# A nanobody against a Streptosporangium carrier domain

The site on this carrier domain-containing protein from Streptosporangium posed a problem in mixed chemistry. Leucine, isoleucine and valine side chains, spread over helices and loops, lay beside several aspartates and glutamates. A binder had to cover the greasy surface without stranding the neighbouring carboxylates away from water or a polar partner.

Target sequence: MTEPLAIGIAGMISTACEGRLTPEEILGSDISLSALGVTSLAVLRLIDAVEERFDVLLDLGGSAAYLDSFPLLVGHVDATLASRVVVVEIARSR

Starting nanobody, 123 residues: QVQLQESGGGLVQAGSSLRLACAATGSDFIIFGMGWYRQAPGKQRGMVAIIKSTGSTKYADSVKGRFTISRDNAKNTVYLQMNSLKPEDTATYYCHARAVLIGSLTMDFNTYWGQGTQVTVSS

Modelled complex:
Amino acid sequence: MTEPLAIGIAGMISTACEGRLTPEEILGSDISLSALGVTSLAVLRLIDAVEERFDVLLDLGGSAAYLDSFPLLVGHVDATLASRVVVVEIARSR
Amino acid sequence: QVQLQESGGGLVQAGSSLRLACAATGSDFIIFGMGWYRQAPGKQRGMVAIIKSTGSTKYADSVKGRFTISRDNAKNTVYLQMNSLKPEDTATYYCHARAVLIGSLTMDFNTYWGQGTQVTVSS
């Protein structure tokens, strides 16, 4: 379930960096995006791409530290998508 | 810090129009998204419209076709044109900005809010 999402987001990161990192490099890495050389400007492009692709708004009002971690970013997007479905399901069962 | 100043609220009759404006000021930040949220008494604050620096827009379903968000990039000002107003549009409208600190080596992203402007739509 999260594997296709992770591949999609890695592609979006690669595009946001103008191809300086490949999706394979992102998927295979366990260091932060900033340590990989992803700039704040690339992250701006990434936020726009993710929100447009998935029709969501990423939470920037709390801690934004998840934007610097590929697995946390994937997890945040996955949770955001799941919460829309979960909210509807909870309302029906009550 | 980013400062947001709303204007253009008021009391109008149903079917009327209003135009809200929000000017953003601040140094050392890139503002990459601006928009409007609203809160009626007894309800949670909800998104109304957002415009990104790319020009991309997103609207709440309840306002699609009636409200139009636009941005003057040179002035860091966002506008919300509200047409065909309904009593259920009555709320405090808050300007909202998404920004990142210039020159930061960290992912220093945050959101900012205006003080709010009241819109009241009578039947």

Residues were numbered sequentially along each chain, not by an antibody scheme. Every verdict on binding was computed from predicted structures, and nothing was measured. Each candidate was made from the best design so far, the parent sequence, and compared with it. All changes were to the nanobody.

## CDR1 and CDR3 on the hydrophobic face

The first candidate, I30F with M107F, was a predicted gain for binding. In CDR1, Ile30 had only grazed the target's Leu41 and Leu44, whereas Phe30 rested against Leu44. In CDR3, Phe107 kept the methionine's contacts with target Ser34, Val43 and Asp68 and added Val38, Thr39, Ser40 and Leu67. The broad rings plausibly covered more surface, although the binder's Phe32 lost contact with target Ile47. The credit could not be divided, and both changes entered the parent sequence.

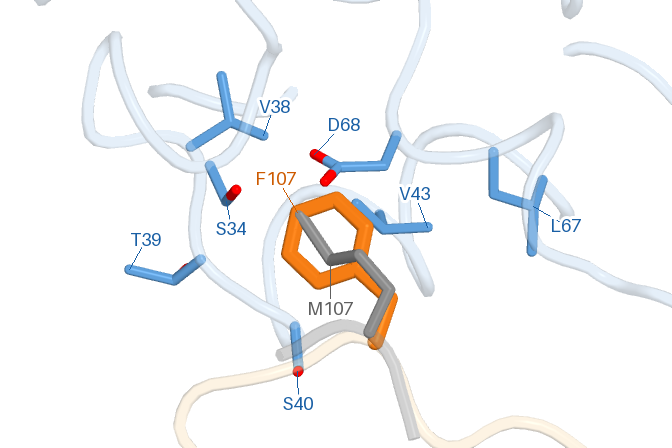
M107F among target Ser34, Val38, Thr39, Ser40, Val43, Leu67 and Asp68, with the old side chain in gray, the new one in orange and target residues in blue. Here and below, any dashes link polar atoms that lie close in one sampled model; a bond that most other predictions lack is treated as absent in the text.

With L105P, the modelled interface was likely as good as the parent's. Neither leucine nor proline at this CDR3 position touched the target consistently, so there was little to gain or lose. Leu105 stayed.

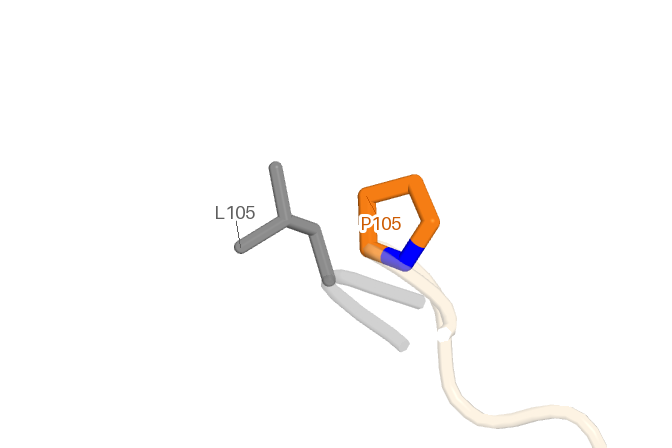
L105P, with no target residue near enough to be drawn.

F32W, H96V and R98L together greatly weakened predicted binding, and the candidate could not be placed reliably on the target. In the parent, Phe32 lay against target Leu44 and Leu60, while His96 had no stable contact. Arg98 of CDR3 formed a salt bridge to target Glu51, hydrogen-bonded to the Leu58 backbone and leaned on Leu60. Leucine could supply neither polar interaction, a plausible cause, though the larger tryptophan or the valine may have contributed.

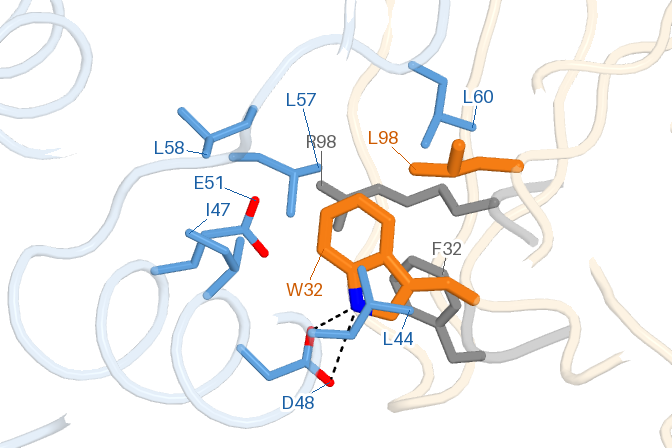
F32W and R98L beside target Leu44, Ile47, Asp48, Glu51, Leu57, Leu58 and Leu60.

The computed verdict on F30L, F32L and R98K was strongly detrimental, again with no trustworthy arrangement of the complex. Both CDR1 rings that had covered target Leu44 became smaller aliphatic groups. Lysine kept the charge at 98 but lacked the guanidinium that had let arginine reach both Glu51 and the Leu58 backbone of the target. Either loss could have mattered.

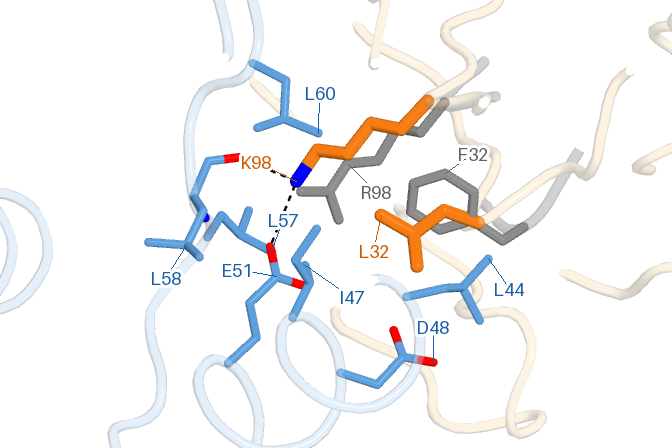
R98K and F32L near target Leu44, Ile47, Asp48, Glu51, Leu57, Leu58 and Leu60.

R98D alone appeared to compromise modelled binding severely, leaving the binder's position uncertain. Aspartate put a short, negative side chain where arginine had paired with target Glu51, and it could not donate the hydrogen bond to Leu58. This isolated position 98 as important and suggested that the earlier replacements there had also been costly.

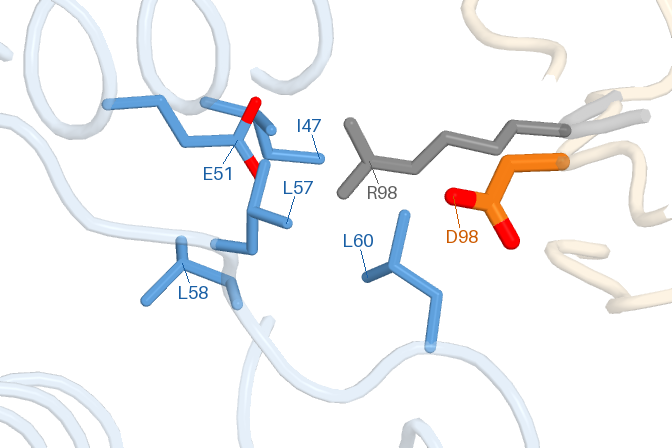
R98D with target Ile47, Glu51, Leu57, Leu58 and Leu60.

The combination of T54S, V100A and F109V was a large predicted loss, with no dependable complex. The binder's Thr54 and Val100 had merely brushed target Asp48 and Ser40, respectively. Phe109 of CDR3, however, had nestled against target Val43, Leu44, Ile47 and Leu67. A valine probably could not span that patch, making it the leading but unproven suspect.

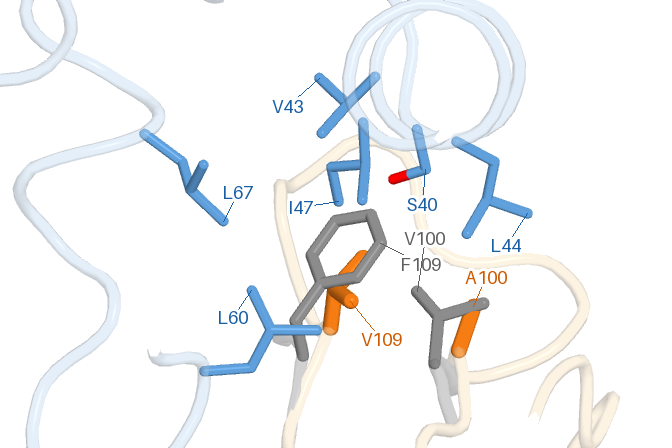
F109V and V100A near target Ser40, Val43, Leu44, Ile47, Leu60 and Leu67.

With F30R and S104I, the predicted interface was likely far worse than the parent's, and no convincing binding mode emerged. Arginine brought a charge to where Phe30 had covered target Leu44, presumably a poor match. Isoleucine also added bulk at Ser104 of CDR3, which had only skimmed target Ser40, and the two effects were not separated.

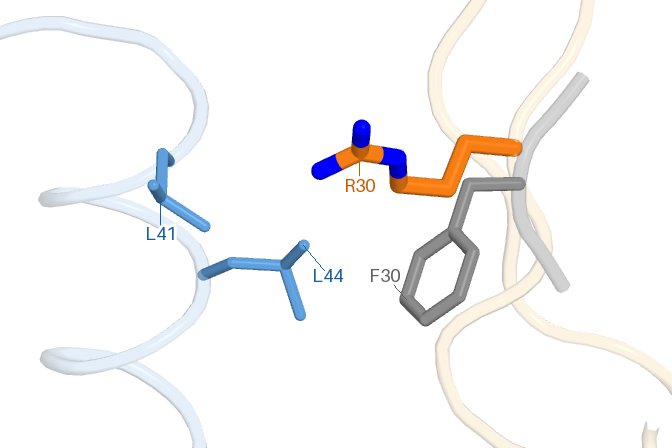
F30R beside target Leu41 and Leu44.

## CDR2, the acidic residues and the CDR3 margins

S56Q with F109I sharply weakened predicted binding, and the model found no reliable placement. Ser56 of CDR2 had hydrogen-bonded to target Glu52, a geometry that the longer glutamine might not have reproduced. Isoleucine kept position 109 hydrophobic but gave up the ring that had lain across four nonpolar target residues. Both candidates lacking that ring had thus fared badly, though each carried other changes.

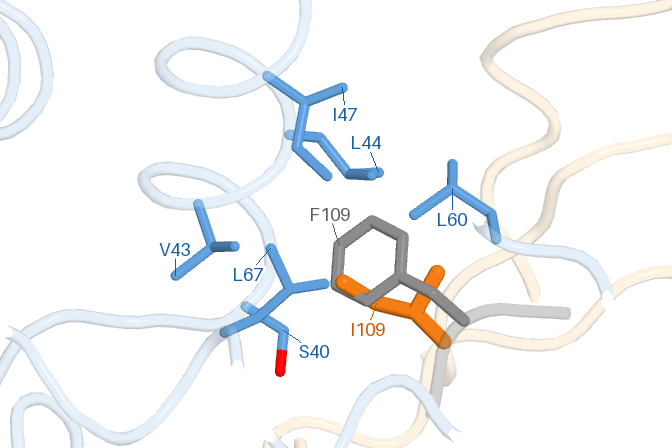
F109I among target Ser40, Val43, Leu44, Ile47, Leu60 and Leu67.

K58D was computed to be highly detrimental, and its orientation on the target was unresolved. Lys58 of CDR2 had formed a salt bridge with target Asp55 and lain along Leu57. Aspartate would have set like charges together and shortened the carbon chain available for packing, either of which could explain the loss.

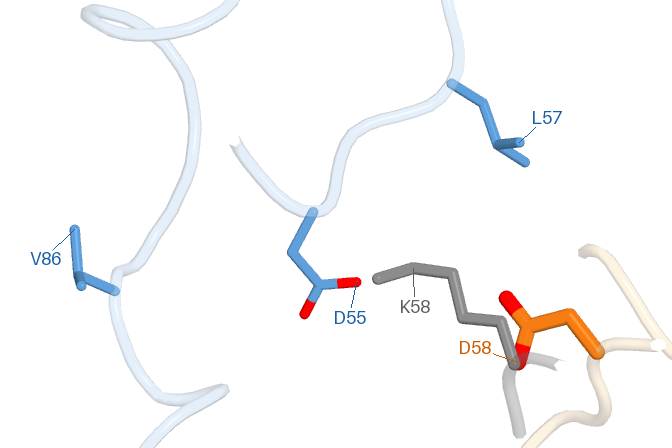
K58D with target Asp55, Leu57 and Val86.

S56R with T111A appeared neutral in the predictions. Arg56 exchanged the serine's hydrogen bond to target Glu52 for salt bridges with Asp48 and Glu52. In CDR3, Ala111 lost the threonine's contact with target Gly61 but still touched Leu60 and made a backbone-to-backbone hydrogen bond with it. The binder's Phe109 also reached target Ser40. The new salt bridges may have barely repaid their desolvation, or the changes may have cancelled. Neither was kept.

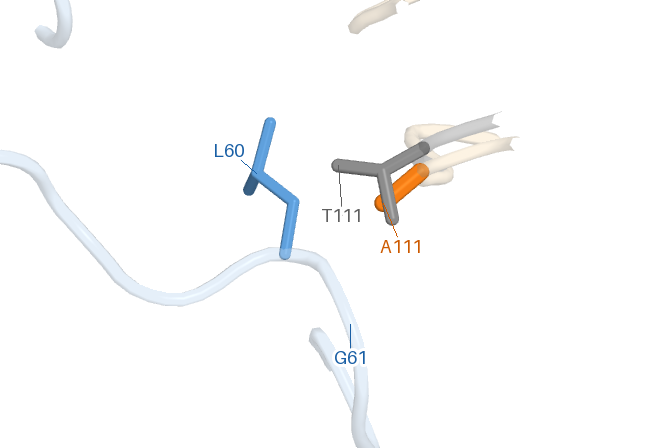
T111A beside target Leu60 and Gly61.

I102L was a predicted gain for binding. Ile102 of CDR3 had made no lasting contact, whereas Leu102 settled against target Ser40. The two are isomers, so shape was the likely reason: leucine branches farther from the backbone and may have reached the helix more easily. Leu102 joined the parent sequence.

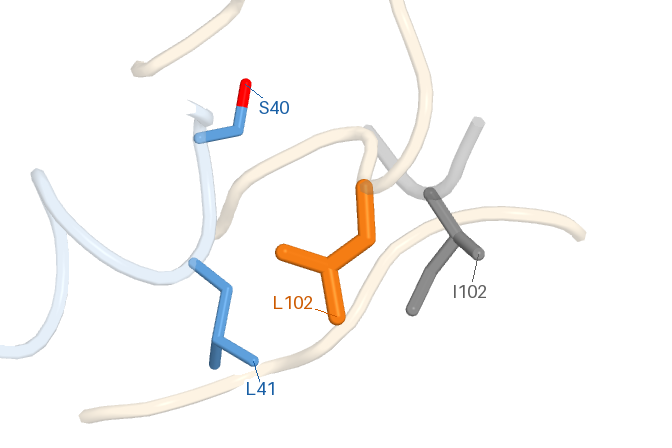
I102L next to target Ser40 and Leu41.

With S53D, T57I and N110S, the modelled interface was likely better than the parent's. In CDR2, Ser53 had made no regular contact, and Asp53 sat near the like charge of target Asp48. Position 57 stayed clear of the target before and after. In CDR3, Asn110 had grazed target Leu60 and Gly61, and Ser110 grazed only Leu60. These contacts did not explain the improvement. All three changes were carried forward.

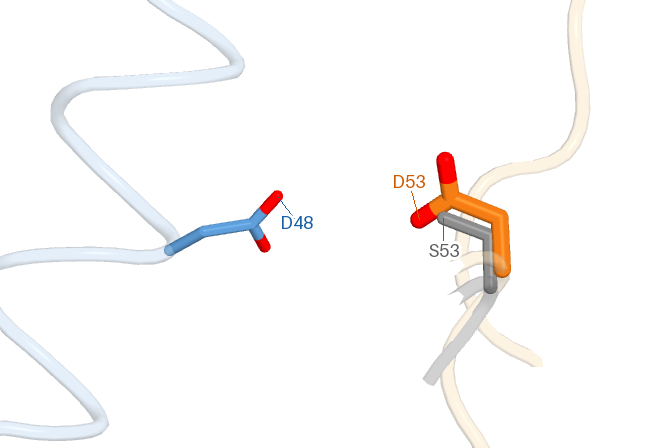
S53D near target Asp48.

I50Y with D53F weakened predicted binding greatly. Tyr50 of CDR2 lay on target Leu57, as isoleucine had. Phe53 removed the like-charge pairing, packed against target Leu41 and Leu44, and hydrogen-bonded through its backbone to Asp48, which also gained hydrogen bonds from the binder's Thr54. Meanwhile, the binder's Lys52 moved its salt bridge from target Glu51 to Glu52. The two rings may have pushed CDR2 out of its favored position, but the added contacts left the size of the loss hard to explain.

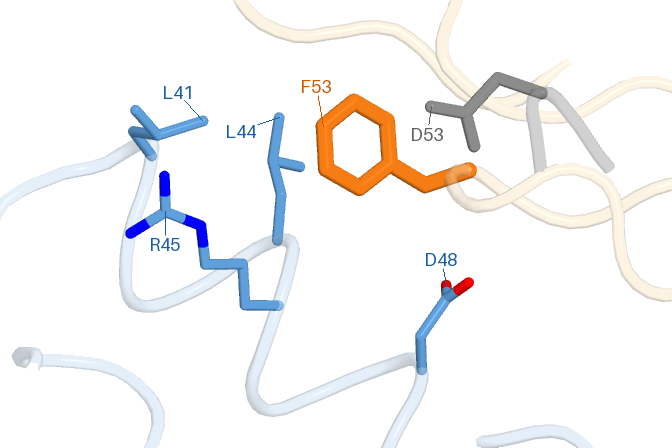
D53F with target Leu41, Leu44, Arg45 and Asp48.

## Around the edges of the contact surface

The computed effect of G33A was inconsequential. Neither residue at this CDR1 position engaged the target steadily, and the extra methyl seemed to be tolerated. The binder's Lys52 picked up a salt bridge to target Asp48 without evident benefit, and Gly33 remained.

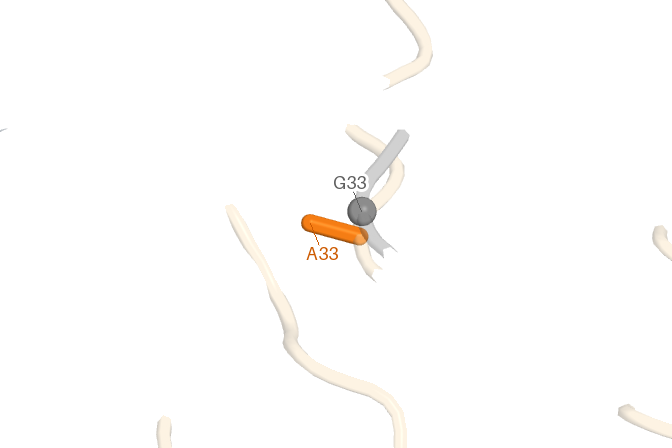
G33A, with no target residue within drawing range.

F32I, D53N and T106N appeared to compromise predicted binding heavily, and no credible complex was obtained. Asn53 removed the charge near target Asp48, and Thr106 of CDR3 had by then only a glancing contact with target Ser40. The most obvious cost was the Phe32 ring on target Leu44 and Leu60. Tryptophan, leucine and isoleucine at 32 had each accompanied a large loss, which suggested a need for phenylalanine's particular shape, although none was tried alone.

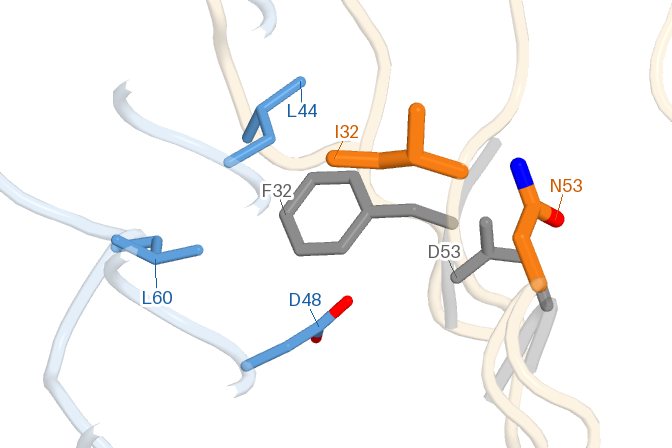
F32I and D53N near target Leu44, Asp48 and Leu60.

L102Y was a predicted loss for binding. In this parent, Leu102 touched both Ser40 and Leu41 of the target, while Tyr102 held no consistent contact. Like isoleucine before it, tyrosine apparently could not adopt the fit that leucine found, despite its greater size.

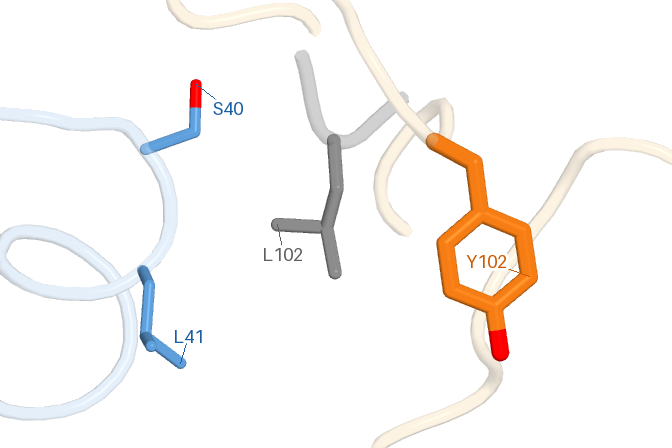
L102Y beside target Ser40 and Leu41.

With I50A, the modelled interface was likely far worse than the parent's. Ile50 had sat firmly against target Leu57, which alanine scarcely reached. The binder's Lys52 gained a salt bridge to target Asp48, but this did not compensate. Position 50 seemed to need enough hydrocarbon to cover Leu57, although the tyrosine candidate had shown that contact alone was no guarantee.

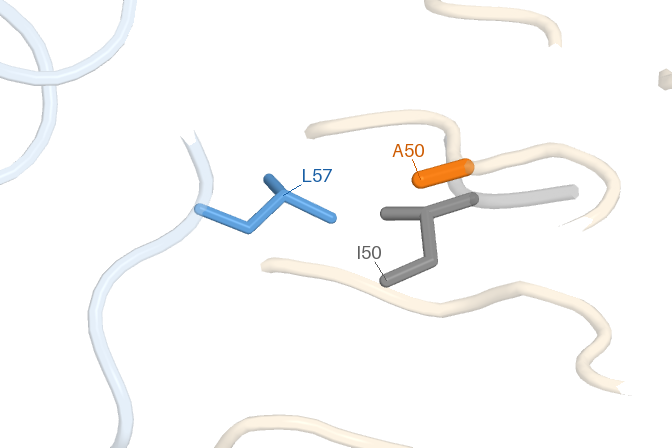
I50A next to target Leu57.

## The resulting interface

The best design carried I30F, S53D, T57I, I102L, M107F and N110S. It was predicted to bind far better than the starting nanobody, with moderate confidence in the modelled interface.

Final sequence: QVQLQESGGGLVQAGSSLRLACAATGSDFFIFGMGWYRQAPGKQRGMVAIIKDTGSIKYADSVKGRFTISRDNAKNTVYLQMNSLKPEDTATYYCHARAVLLGSLTFDFSTYWGQGTQVTVSS

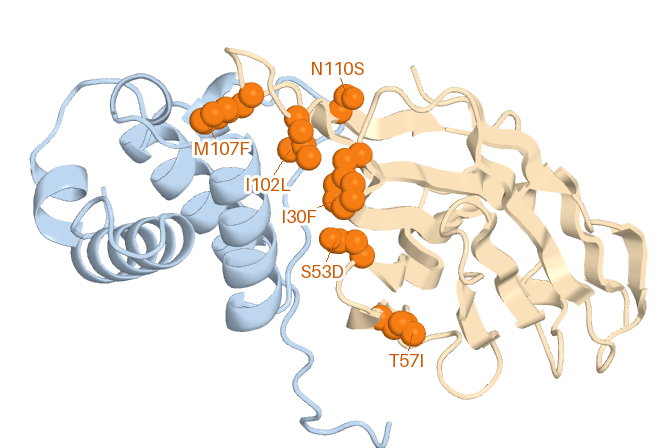
The whole final complex, with the target in pale blue, the binder in pale orange and side chains differing from the start as orange spheres.

The predictions favored broad hydrophobic coverage, with binder phenylalanines at 30 and 32 over target Leu44, at 109 over Val43, Leu44, Ile47 and Leu67, and at 107 across the Ser34 to Val43 stretch, Leu67 and Asp68. Support for these rings came from combined changes. Single changes supported two mid-sized aliphatic residues, Ile50 on target Leu57 and Leu102 on target Ser40 and Leu41.

Along the acidic edge, the predictions favored long, positive side chains: Arg98 for target Glu51 and the Leu58 backbone, and Lys58 for target Asp55. The binder's Lys52 and Ser56 also paired with target Glu51 and Glu52, respectively, though additional salt bridges brought no clear reward. The changes to avoid were reversing the charge at 58 or 98, shrinking position 50, putting tyrosine at 102 and, more tentatively, replacing the phenylalanines or introducing rings at 50 and 53 together.